A binder to this site on acyl carrier protein from Lachnospiraceae faced two kinds of chemistry at once. A short helix displayed oily side chains right beside acidic ones, so covering the nonpolar surface meant approaching charges that are costly to take out of water. The binder was an antibody Fv, altered by one or two substitutions at a time. All structures and binding outcomes described here were computed predictions, and none was measured in an experiment.

Target: MKDVKGTIIKIIAEYLDKEEAEISPTATFSEIGLDSLDIMELVMQMQEELDCKIELSQEITTIDKLVELIEKQ

Starting design: VH: QVQLVQSGAEVKKPGASVKVSCKASGYTFTSYLIHWVRQAPGQGLEWVGWIDPDGNLMFYAQKFRGRVTMTRDTSISTAYMELSRLRSDDTAVYYCARSLGKDDYLAAGYWGRGTLVTVSS VL: QAVLTQPPSVSGAPGQRVTISCTGSSSNNGKRDDVHWYQQLPGTAPKLLIYGNSNRPSGVPDRFSGSKSGTSASLAITGLQAEDEADYYCQSAGDSGDHAVFGGGTQLTVL

Backbone model:
Amino acid sequence: MKDVKGTIIKIIAEYLDKEEAEISPTATFSEIGLDSLDIMELVMQMQEELDCKIELSQEITTIDKLVELIEKQ
Amino acid sequence: QVQLVQSGAEVKKPGASVKVSCKASGYTFTSYLIHWVRQAPGQGLEWVGWIDPDGNLMFYAQKFRGRVTMTRDTSISTAYMELSRLRSDDTAVYYCARSLGKDDYLAAGYWGRGTLVTVSS
Amino acid sequence: QAVLTQPPSVSGAPGQRVTISCTGSSSNNGKRDDVHWYQQLPGTAPKLLIYGNSNRPSGVPDRFSGSKSGTSASLAITGLQAEDEADYYCQSAGDSGDHAVFGGGTQLTVL
Repeated sequence: MKDVKGTIIKIIAEYLDKEEAEISPTATFSEIGLDSLDIMELVMQMQEELDCKIELSQEITTIDKLVELIEKQ
Repeated sequence: QVQLVQSGAEVKKPGASVKVSCKASGYTFTSYLIHWVRQAPGQGLEWVGWIDPDGNLMFYAQKFRGRVTMTRDTSISTAYMELSRLRSDDTAVYYCARSLGKDDYLAAGYWGRGTLVTVSS
Repeated sequence: QAVLTQPPSVSGAPGQRVTISCTGSSSNNGKRDDVHWYQQLPGTAPKLLIYGNSNRPSGVPDRFSGSKSGTSASLAITGLQAEDEADYYCQSAGDSGDHAVFGGGTQLTVL
């Protein structure tokens, strides 16, 4: 069983060079400092580490929404 | 080796749509981004957008948002670019290009030969 | 909007060295500011010539070299040959709206 939320938070924290506790799963990606290029890079890495396909939509704006998307697959 | 084979030239009237195809071979199609780049006659290169075929994740240049759609069919290793509401200044050669690598995704390492789309009344 | 500025044209005699500049790439906190270079021979598709500021893909002669200092990148061609007559484009990451941007292109003429 993979820990989707924990893995995503770890990947984002490493990308931003921050502690995992600094990463808010309810903030928007923009609010935590991620632009659309950052999101593209992170999604590619997440797909590889989680061995899944991620089809983003404009509604997926936070870590919690991204986790929900992945876990429903 | 890596090959990108594009569909043939198209002639369209203003207001129509065009869908250009790009069939990939010689590598794992879902492992690399596909860029779409166009070049009007006598002009420079213009980035249209890209698609990650693994996650069906697309990003378009601001100029084309609302008129361009990039899709793919992984069963036949083919990427598509569709441009709608064509006008005469959309006349250009449209290239597909594969990223050089996963870490070098901004660099377009392998190019198709291009598809001439002519828009005229 | 990120803008990459190249001279519209450069020229050189066979055997000489020419340089092509590419200036003004936007920095995103110092991220993704690498510059890539393409050669486009008349009537052909572009070909990747230099990536990551200074790396040559397999098959590109070592008389082509790239460098970067701050926001200014340079492509150098030594031992200039007639077949180097082409258009040259730089490329980098764009800003928030456009993920990639090309320079306006430089037409190299071999005299």

Residues are numbered sequentially along each chain. Binder residues carry the label VH or VL, and unlabelled ones belong to the target.

In the starting model, VH Leu33, Trp50, Leu57, Phe59 and Tyr105 gathered around the target's Met40. VL Arg32 and VL His99 lay against Leu37, while VL Lys31 and VL Arg32 formed salt bridges with the acids nearby.

The first mutant changed VL Arg32 to Asn in CDR-L1. The arginine had paired with Asp35, Asp38 and Glu41, hydrogen-bonded to Tyr15 and rested on Leu37. Modelled with the target, the mutant was seemingly a weaker binder and was set aside. It could not be placed reliably, but a short, neutral amide was probably a poor replacement for a long cation among acids.

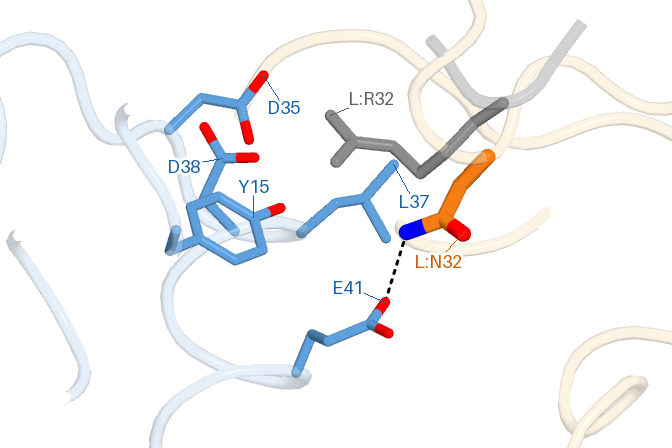
VL Arg32 to Asn, with the old side chain in gray, the new one in orange, and target Tyr15, Asp35, Leu37, Asp38 and Glu41 in blue. In every panel, a dashed line is a polar contact in that particular model; some don't hold up in repeat predictions, and the text doesn't count them.

In CDR-H2, VH Gly55 to Leu added a side chain where glycine had only grazed Gln47, Ile54 and Glu55. Predicted affinity went up, making this the best design so far. The leucine settled against Met40 and Val43, and its backbone hydrogen-bonded to that of Leu56. The pose shifted too: VL His99 traded its bond to Ser36 for one to Asp35, and VL Arg32 let go of Tyr15. Burying more of the oily helix face plausibly drove the gain.

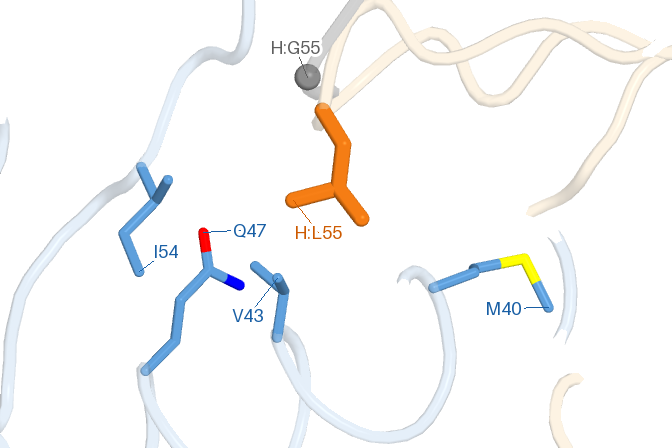
VH Gly55 to Leu near target Met40, Val43, Gln47 and Ile54, with the old binder laid onto the new pose.

VH Leu33 to Trp enlarged a CDR-H1 residue that touched Met40. Carrying it, the binder was predicted to bind far worse than the best design so far. No trustworthy arrangement of the complex emerged, perhaps because a rigid indole could not fit the space that leucine had filled.

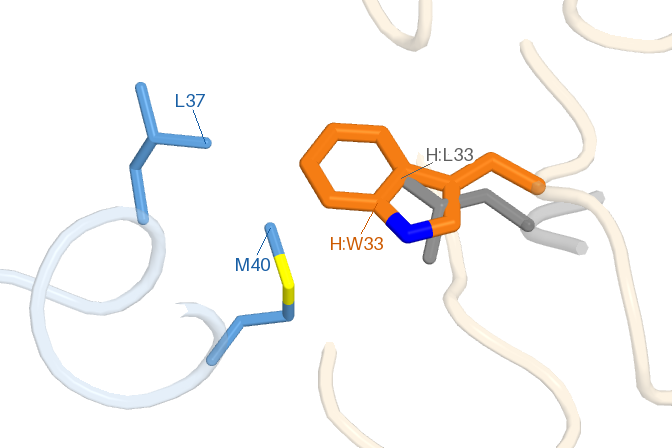
VH Leu33 to Trp beside target Leu37 and Met40.

VH Trp50 to Val shrank a CDR-H2 side chain that spanned Ser36, Leu37 and Met40. According to the model, the substitution decreased binding. The pose became uncertain, and a likely reason was that valine was too short to cover this stretch of helix.

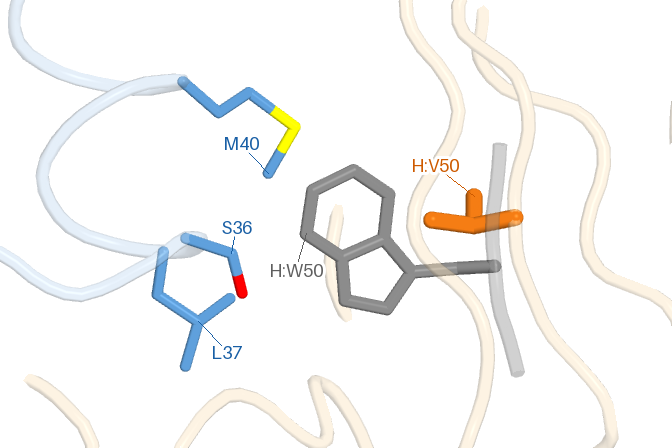
VH Trp50 to Val beside target Ser36, Leu37 and Met40.

The next mutant combined VH Leu55 to Val with VH Leu57 to Ile. The former leucine had contacted Met40, Val43 and the Leu56 backbone, and the latter Ser36, Ile39, Met40 and Leu56. This mutant was computed to bind the target far worse, with no dependable pose. Both replacements were still hydrophobic but branched closer to the backbone, which may have spoiled the loop's fit. Neither could be blamed alone.

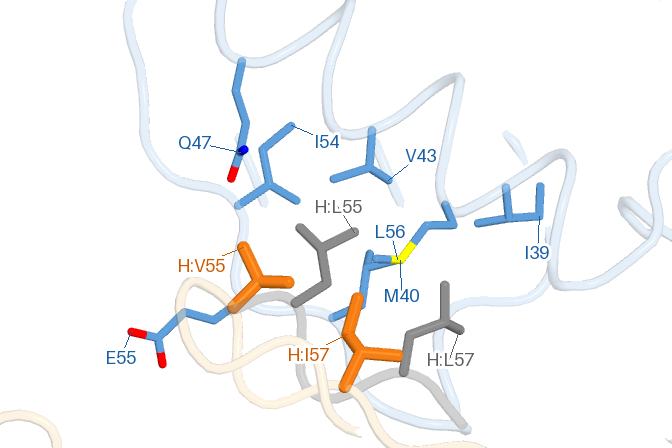
VH Leu55 to Val and VH Leu57 to Ile, with target Ile39, Met40, Val43, Gln47, Ile54, Glu55 and Leu56.

In CDR-H3, VH Tyr105 to Met replaced a ring that lay across Leu37, Met40 and Glu41 and hydrogen-bonded to the glutamate. The modelled mutant appeared to be a weaker binder. Methionine reached the same residues but made no hydrogen bond, suggesting that a purely nonpolar chain was a poorer neighbour for Glu41.

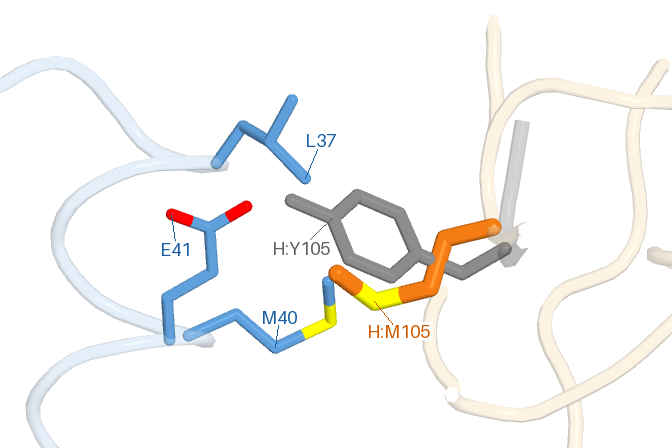
VH Tyr105 to Met beside target Leu37, Met40 and Glu41.

VL Gly30 to Arg put a positive charge at a CDR-L1 position with no consistent target contact. Predicted affinity fell sharply, and the binder's placement was unreliable. Contacts did not explain the loss, although the loop may have needed a backbone shape that glycine adopts most easily.

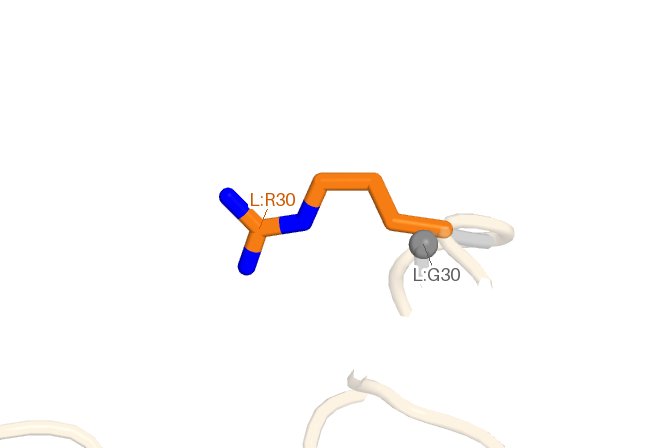
VL Gly30 to Arg, laid onto the earlier design's pose, with no target residue close enough to draw.

VH Leu57 to Gln introduced an amide where leucine had met Ser36, Ile39, Met40 and Leu56. With it, the binder was expected to bind worse than the best design so far. The model offered no firm pose, but this largely nonpolar patch probably gave the amide too few partners to repay the loss of its water.

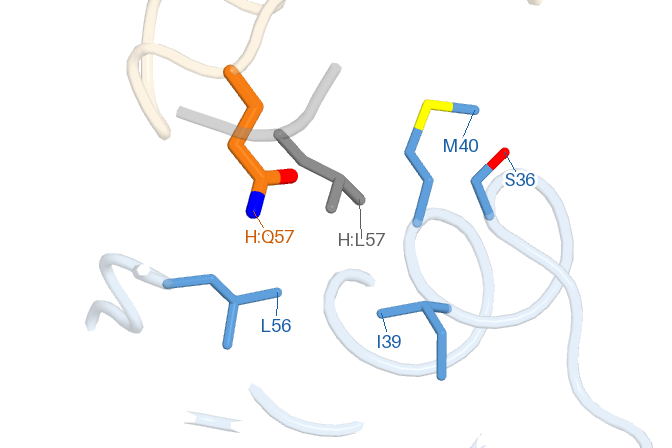
VH Leu57 to Gln among target Ser36, Ile39, Met40 and Leu56.

In CDR-L3, VL His99 to Trp replaced a residue that hydrogen-bonded to Asp35 and touched Leu37. In the model, this greatly decreased binding and left the pose unresolved. The larger ring may have crowded the start of the target's helix.

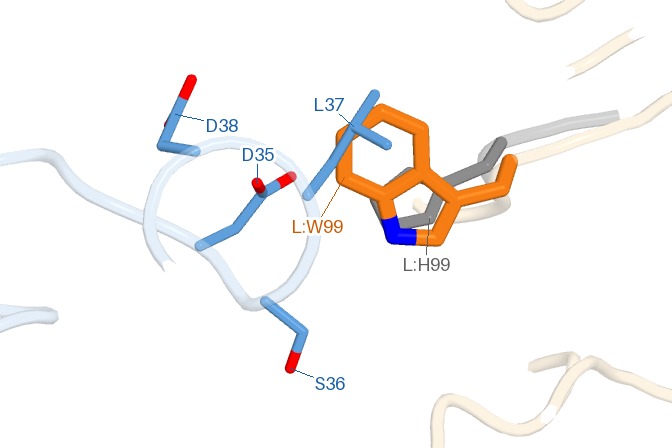
VL His99 to Trp, laid onto the earlier design's pose, with target Asp35, Ser36, Leu37 and Asp38.

VH Tyr105 to Lys placed a flexible cation where the ring had covered Leu37 and Met40 and bonded to Glu41. The mutant was predicted to bind about as well and was not kept. Lysine still touched Leu37 and Met40, but not Glu41. Elsewhere, VL Lys31 gained salt bridges to Asp35 and Asp38, while VL His99 lost its contacts and VL Asp98 approached the like-charged Asp35. Gains and losses may have cancelled, with positive charge suiting this acidic area better than methionine had.

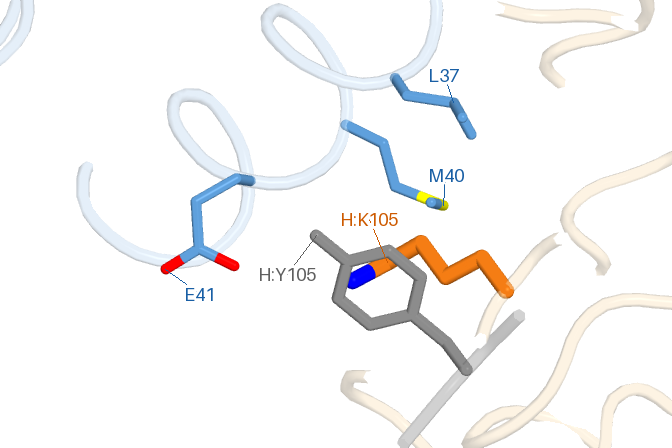
VH Tyr105 to Lys beside target Leu37, Met40 and Glu41.

VH Leu57 to Tyr brought an aromatic ring to the leucine's patch of Ser36, Ile39, Met40 and Leu56. In the modelled complex it was seemingly a stronger binder, and it became the best design so far. Tyrosine lay against Ser36, Ile39 and Leu56. VH Asp54 gained hydrogen bonds to Gln47 and, through backbone, to Lys53, although VL His99 lost its bond to Asp35. The broad ring may have seated the whole of CDR-H2 more favorably.

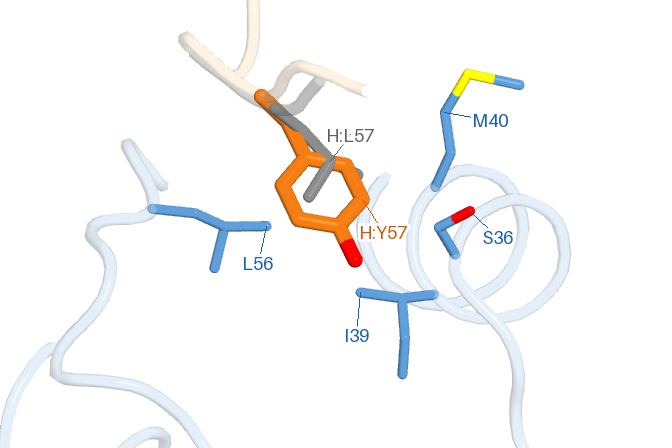
VH Leu57 to Tyr among target Ser36, Ile39, Met40 and Leu56.

VH Trp50 to Gln was then paired with VL Arg32 to Glu. At this stage the tryptophan covered Leu37 and Met40, and the arginine paired with Asp35 and touched Leu37. Predicted affinity dropped steeply, and no credible pose remained. Repulsion between the new glutamate and the target's acids was a likely cause, but its share could not be separated from that of losing the indole.

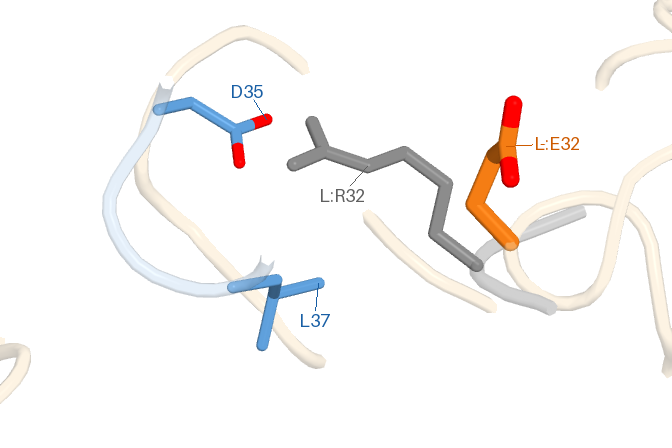
VL Arg32 to Glu, laid onto the earlier design's pose, with target Asp35 and Leu37.

Another mutant joined VH Asp52 to Asn in CDR-H2 with VH Gly101 to Asp in CDR-H3. The old aspartate had rested on Met40, while the glycine had no lasting contact. Carrying both, the binder was predicted to bind far better than the best design so far, and took its place. VH Asn52 stayed on Met40, and VH Asp101 found no regular partner on the target. VH Leu55 now reached Met44, and VH Tyr105 left Leu37. Removing a charge beside methionine may have made burial cheaper, or the new aspartate may have shaped its loop, but neither substitution was tried alone.

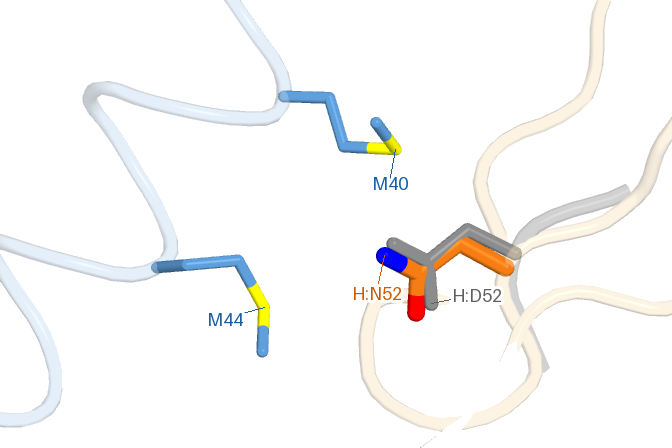
VH Asp52 to Asn beside target Met40 and Met44.

VH Leu106 to Phe enlarged a CDR-H3 contact with Leu37. According to the model, it decreased binding. Phenylalanine still met Leu37, and VH Tyr105 returned to that residue as VL His99 lost touch with it. The ring may have disturbed how the two chains shared this leucine.

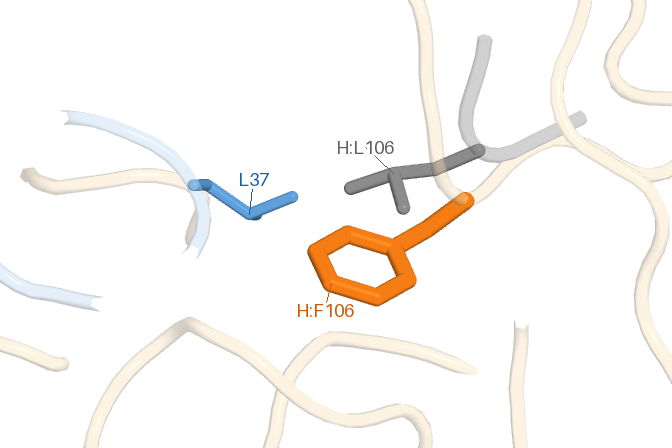
VH Leu106 to Phe beside target Leu37.

VH Tyr57 to Phe came together with VL His99 to Thr. The tyrosine by now contacted Ser36, Ile39, Met40 and Leu56, and the histidine Leu37. The mutant was computed to bind about as well and was not carried forward. Phenylalanine kept the same partners, suggesting that the ring mattered more than its hydroxyl. Threonine made no persistent contact, a loss possibly offset by new contacts elsewhere, including a salt bridge from VL Lys31 to Asp35.

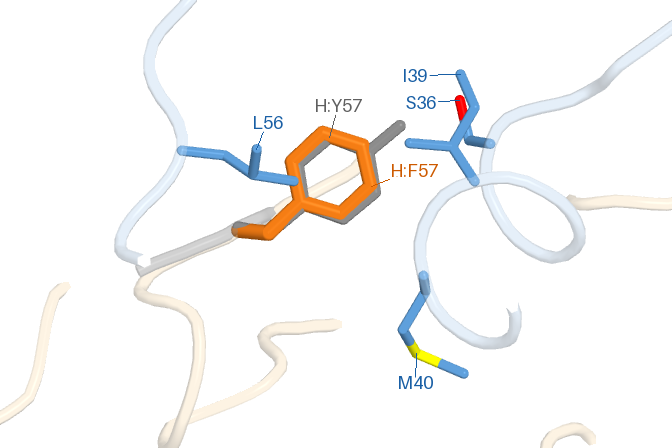
VH Tyr57 to Phe among target Ser36, Ile39, Met40 and Leu56.

VH Asn56 to Asp, in CDR-H2, was combined with VH Tyr105 to Ile. The asparagine had brushed Glu55 and Leu56, while the tyrosine lay on Met40 and Glu41 and hydrogen-bonded to the latter. Once modelled, this looked like a much weaker binder. The aspartate only skimmed Leu56 and the isoleucine touched just Leu37, though VL Lys31 gained a salt bridge to Asp38. The lost tyrosine contacts, an added acid near Glu55, or both could have been responsible.

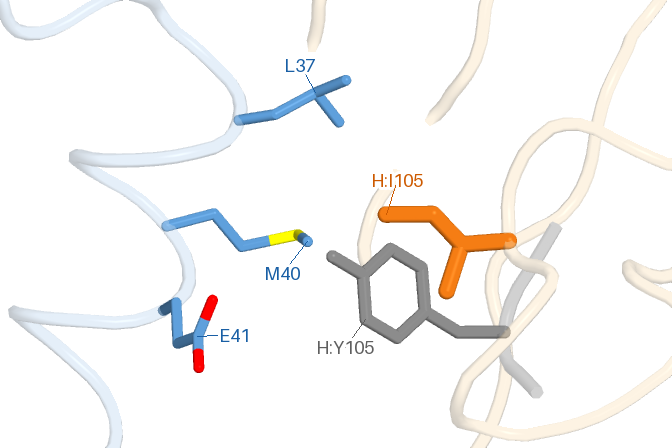
VH Tyr105 to Ile beside target Leu37, Met40 and Glu41.

VH Trp50 to Met exchanged the indole over Leu37 and Met40 for a flexible chain. Predicted affinity stayed about the same, so tryptophan was retained. Methionine scarcely reached Leu37 and VH Tyr57 lost Ile39, but VH Phe59 picked up Leu37 and Met40, and VL Lys31 paired with Asp38. Methionine perhaps let its neighbours compensate in a way that valine had not.

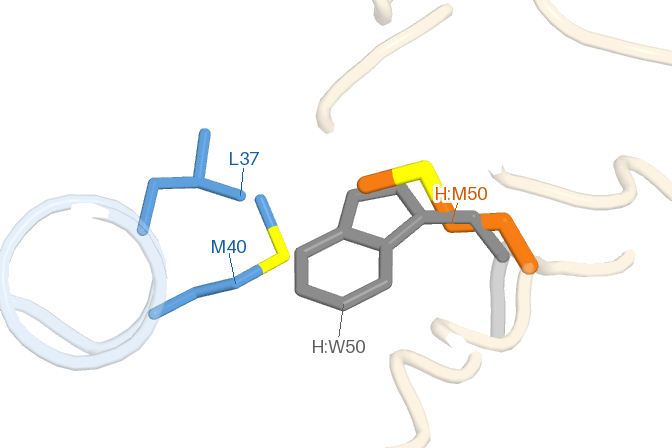
VH Trp50 to Met beside target Leu37 and Met40.

VH Asn56 to Phe set a ring where asparagine had made only glancing contact with Glu55 and Leu56. With this substitution the binder was expected to bind like the best design so far, which stayed unchanged. The ring leaned on Glu55, a charged partner that probably offered little hydrophobic reward.

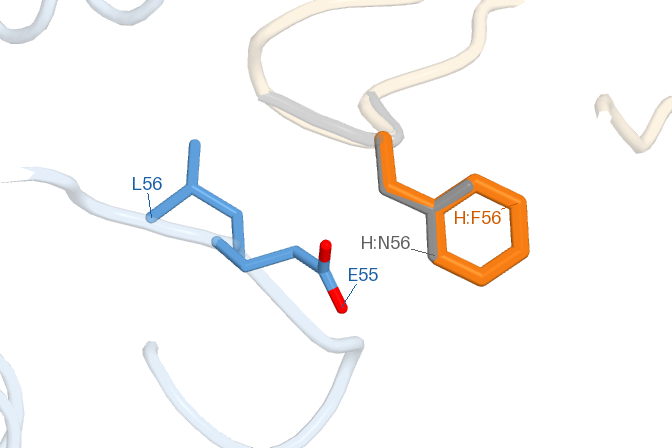
VH Asn56 to Phe beside target Glu55 and Leu56.

The best design overall carried VH Asp52 to Asn, VH Gly55 to Leu, VH Leu57 to Tyr and VH Gly101 to Asp. It was predicted to bind far better than the starting design, with a confidently modelled interface.

Final design: VH: QVQLVQSGAEVKKPGASVKVSCKASGYTFTSYLIHWVRQAPGQGLEWVGWINPDLNYMFYAQKFRGRVTMTRDTSISTAYMELSRLRSDDTAVYYCARSLDKDDYLAAGYWGRGTLVTVSS VL: QAVLTQPPSVSGAPGQRVTISCTGSSSNNGKRDDVHWYQQLPGTAPKLLIYGNSNRPSGVPDRFSGSKSGTSASLAITGLQAEDEADYYCQSAGDSGDHAVFGGGTQLTVL

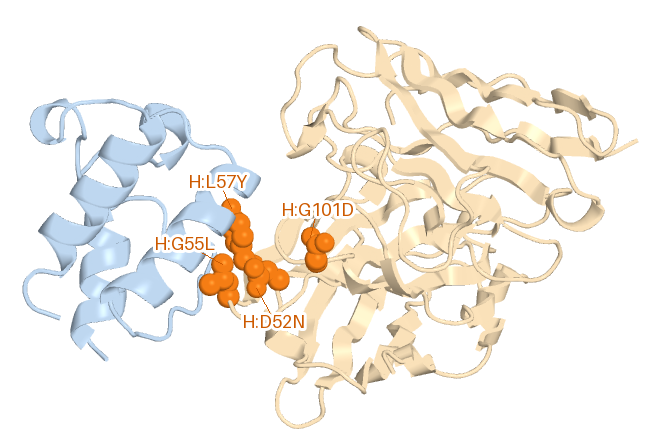
The whole final complex, with the target in pale blue, the binder in pale orange and the side chains that differ from the start as orange spheres.

Taken together, the predictions favored a closely fitted nonpolar cover over Leu37, Ile39, Met40, Val43 and Met44. Its main parts were leucine at VH 55, an aromatic ring at VH 57, leucines at VH 33 and VH 106, and tryptophan or methionine at VH 50. Neutral VH Asn52 beside Met40 was favored in company with VH Asp101.

Around that cover, the predictions favored polar partners: VL Arg32 for Asp35 and Asp38, VH Asp54 for Gln47 and Lys53, and VH Tyr105 for Glu41, with lysine tolerated in the tyrosine's place. The final model also paired framework VH Arg72 with Glu55, although neither it nor VH Asp54 was varied.

The predictions argued against removing the positive charge at VL 32, placing larger rings at VH 33, VH 106 or VL 99, and using valine at VH 50, glutamine at VH 57 or methionine at VH 105. Arginine in place of VL Gly30 also fared badly despite the target's acidity, so charge, like hydrophobic bulk, appeared to help only where the local shape could accommodate it.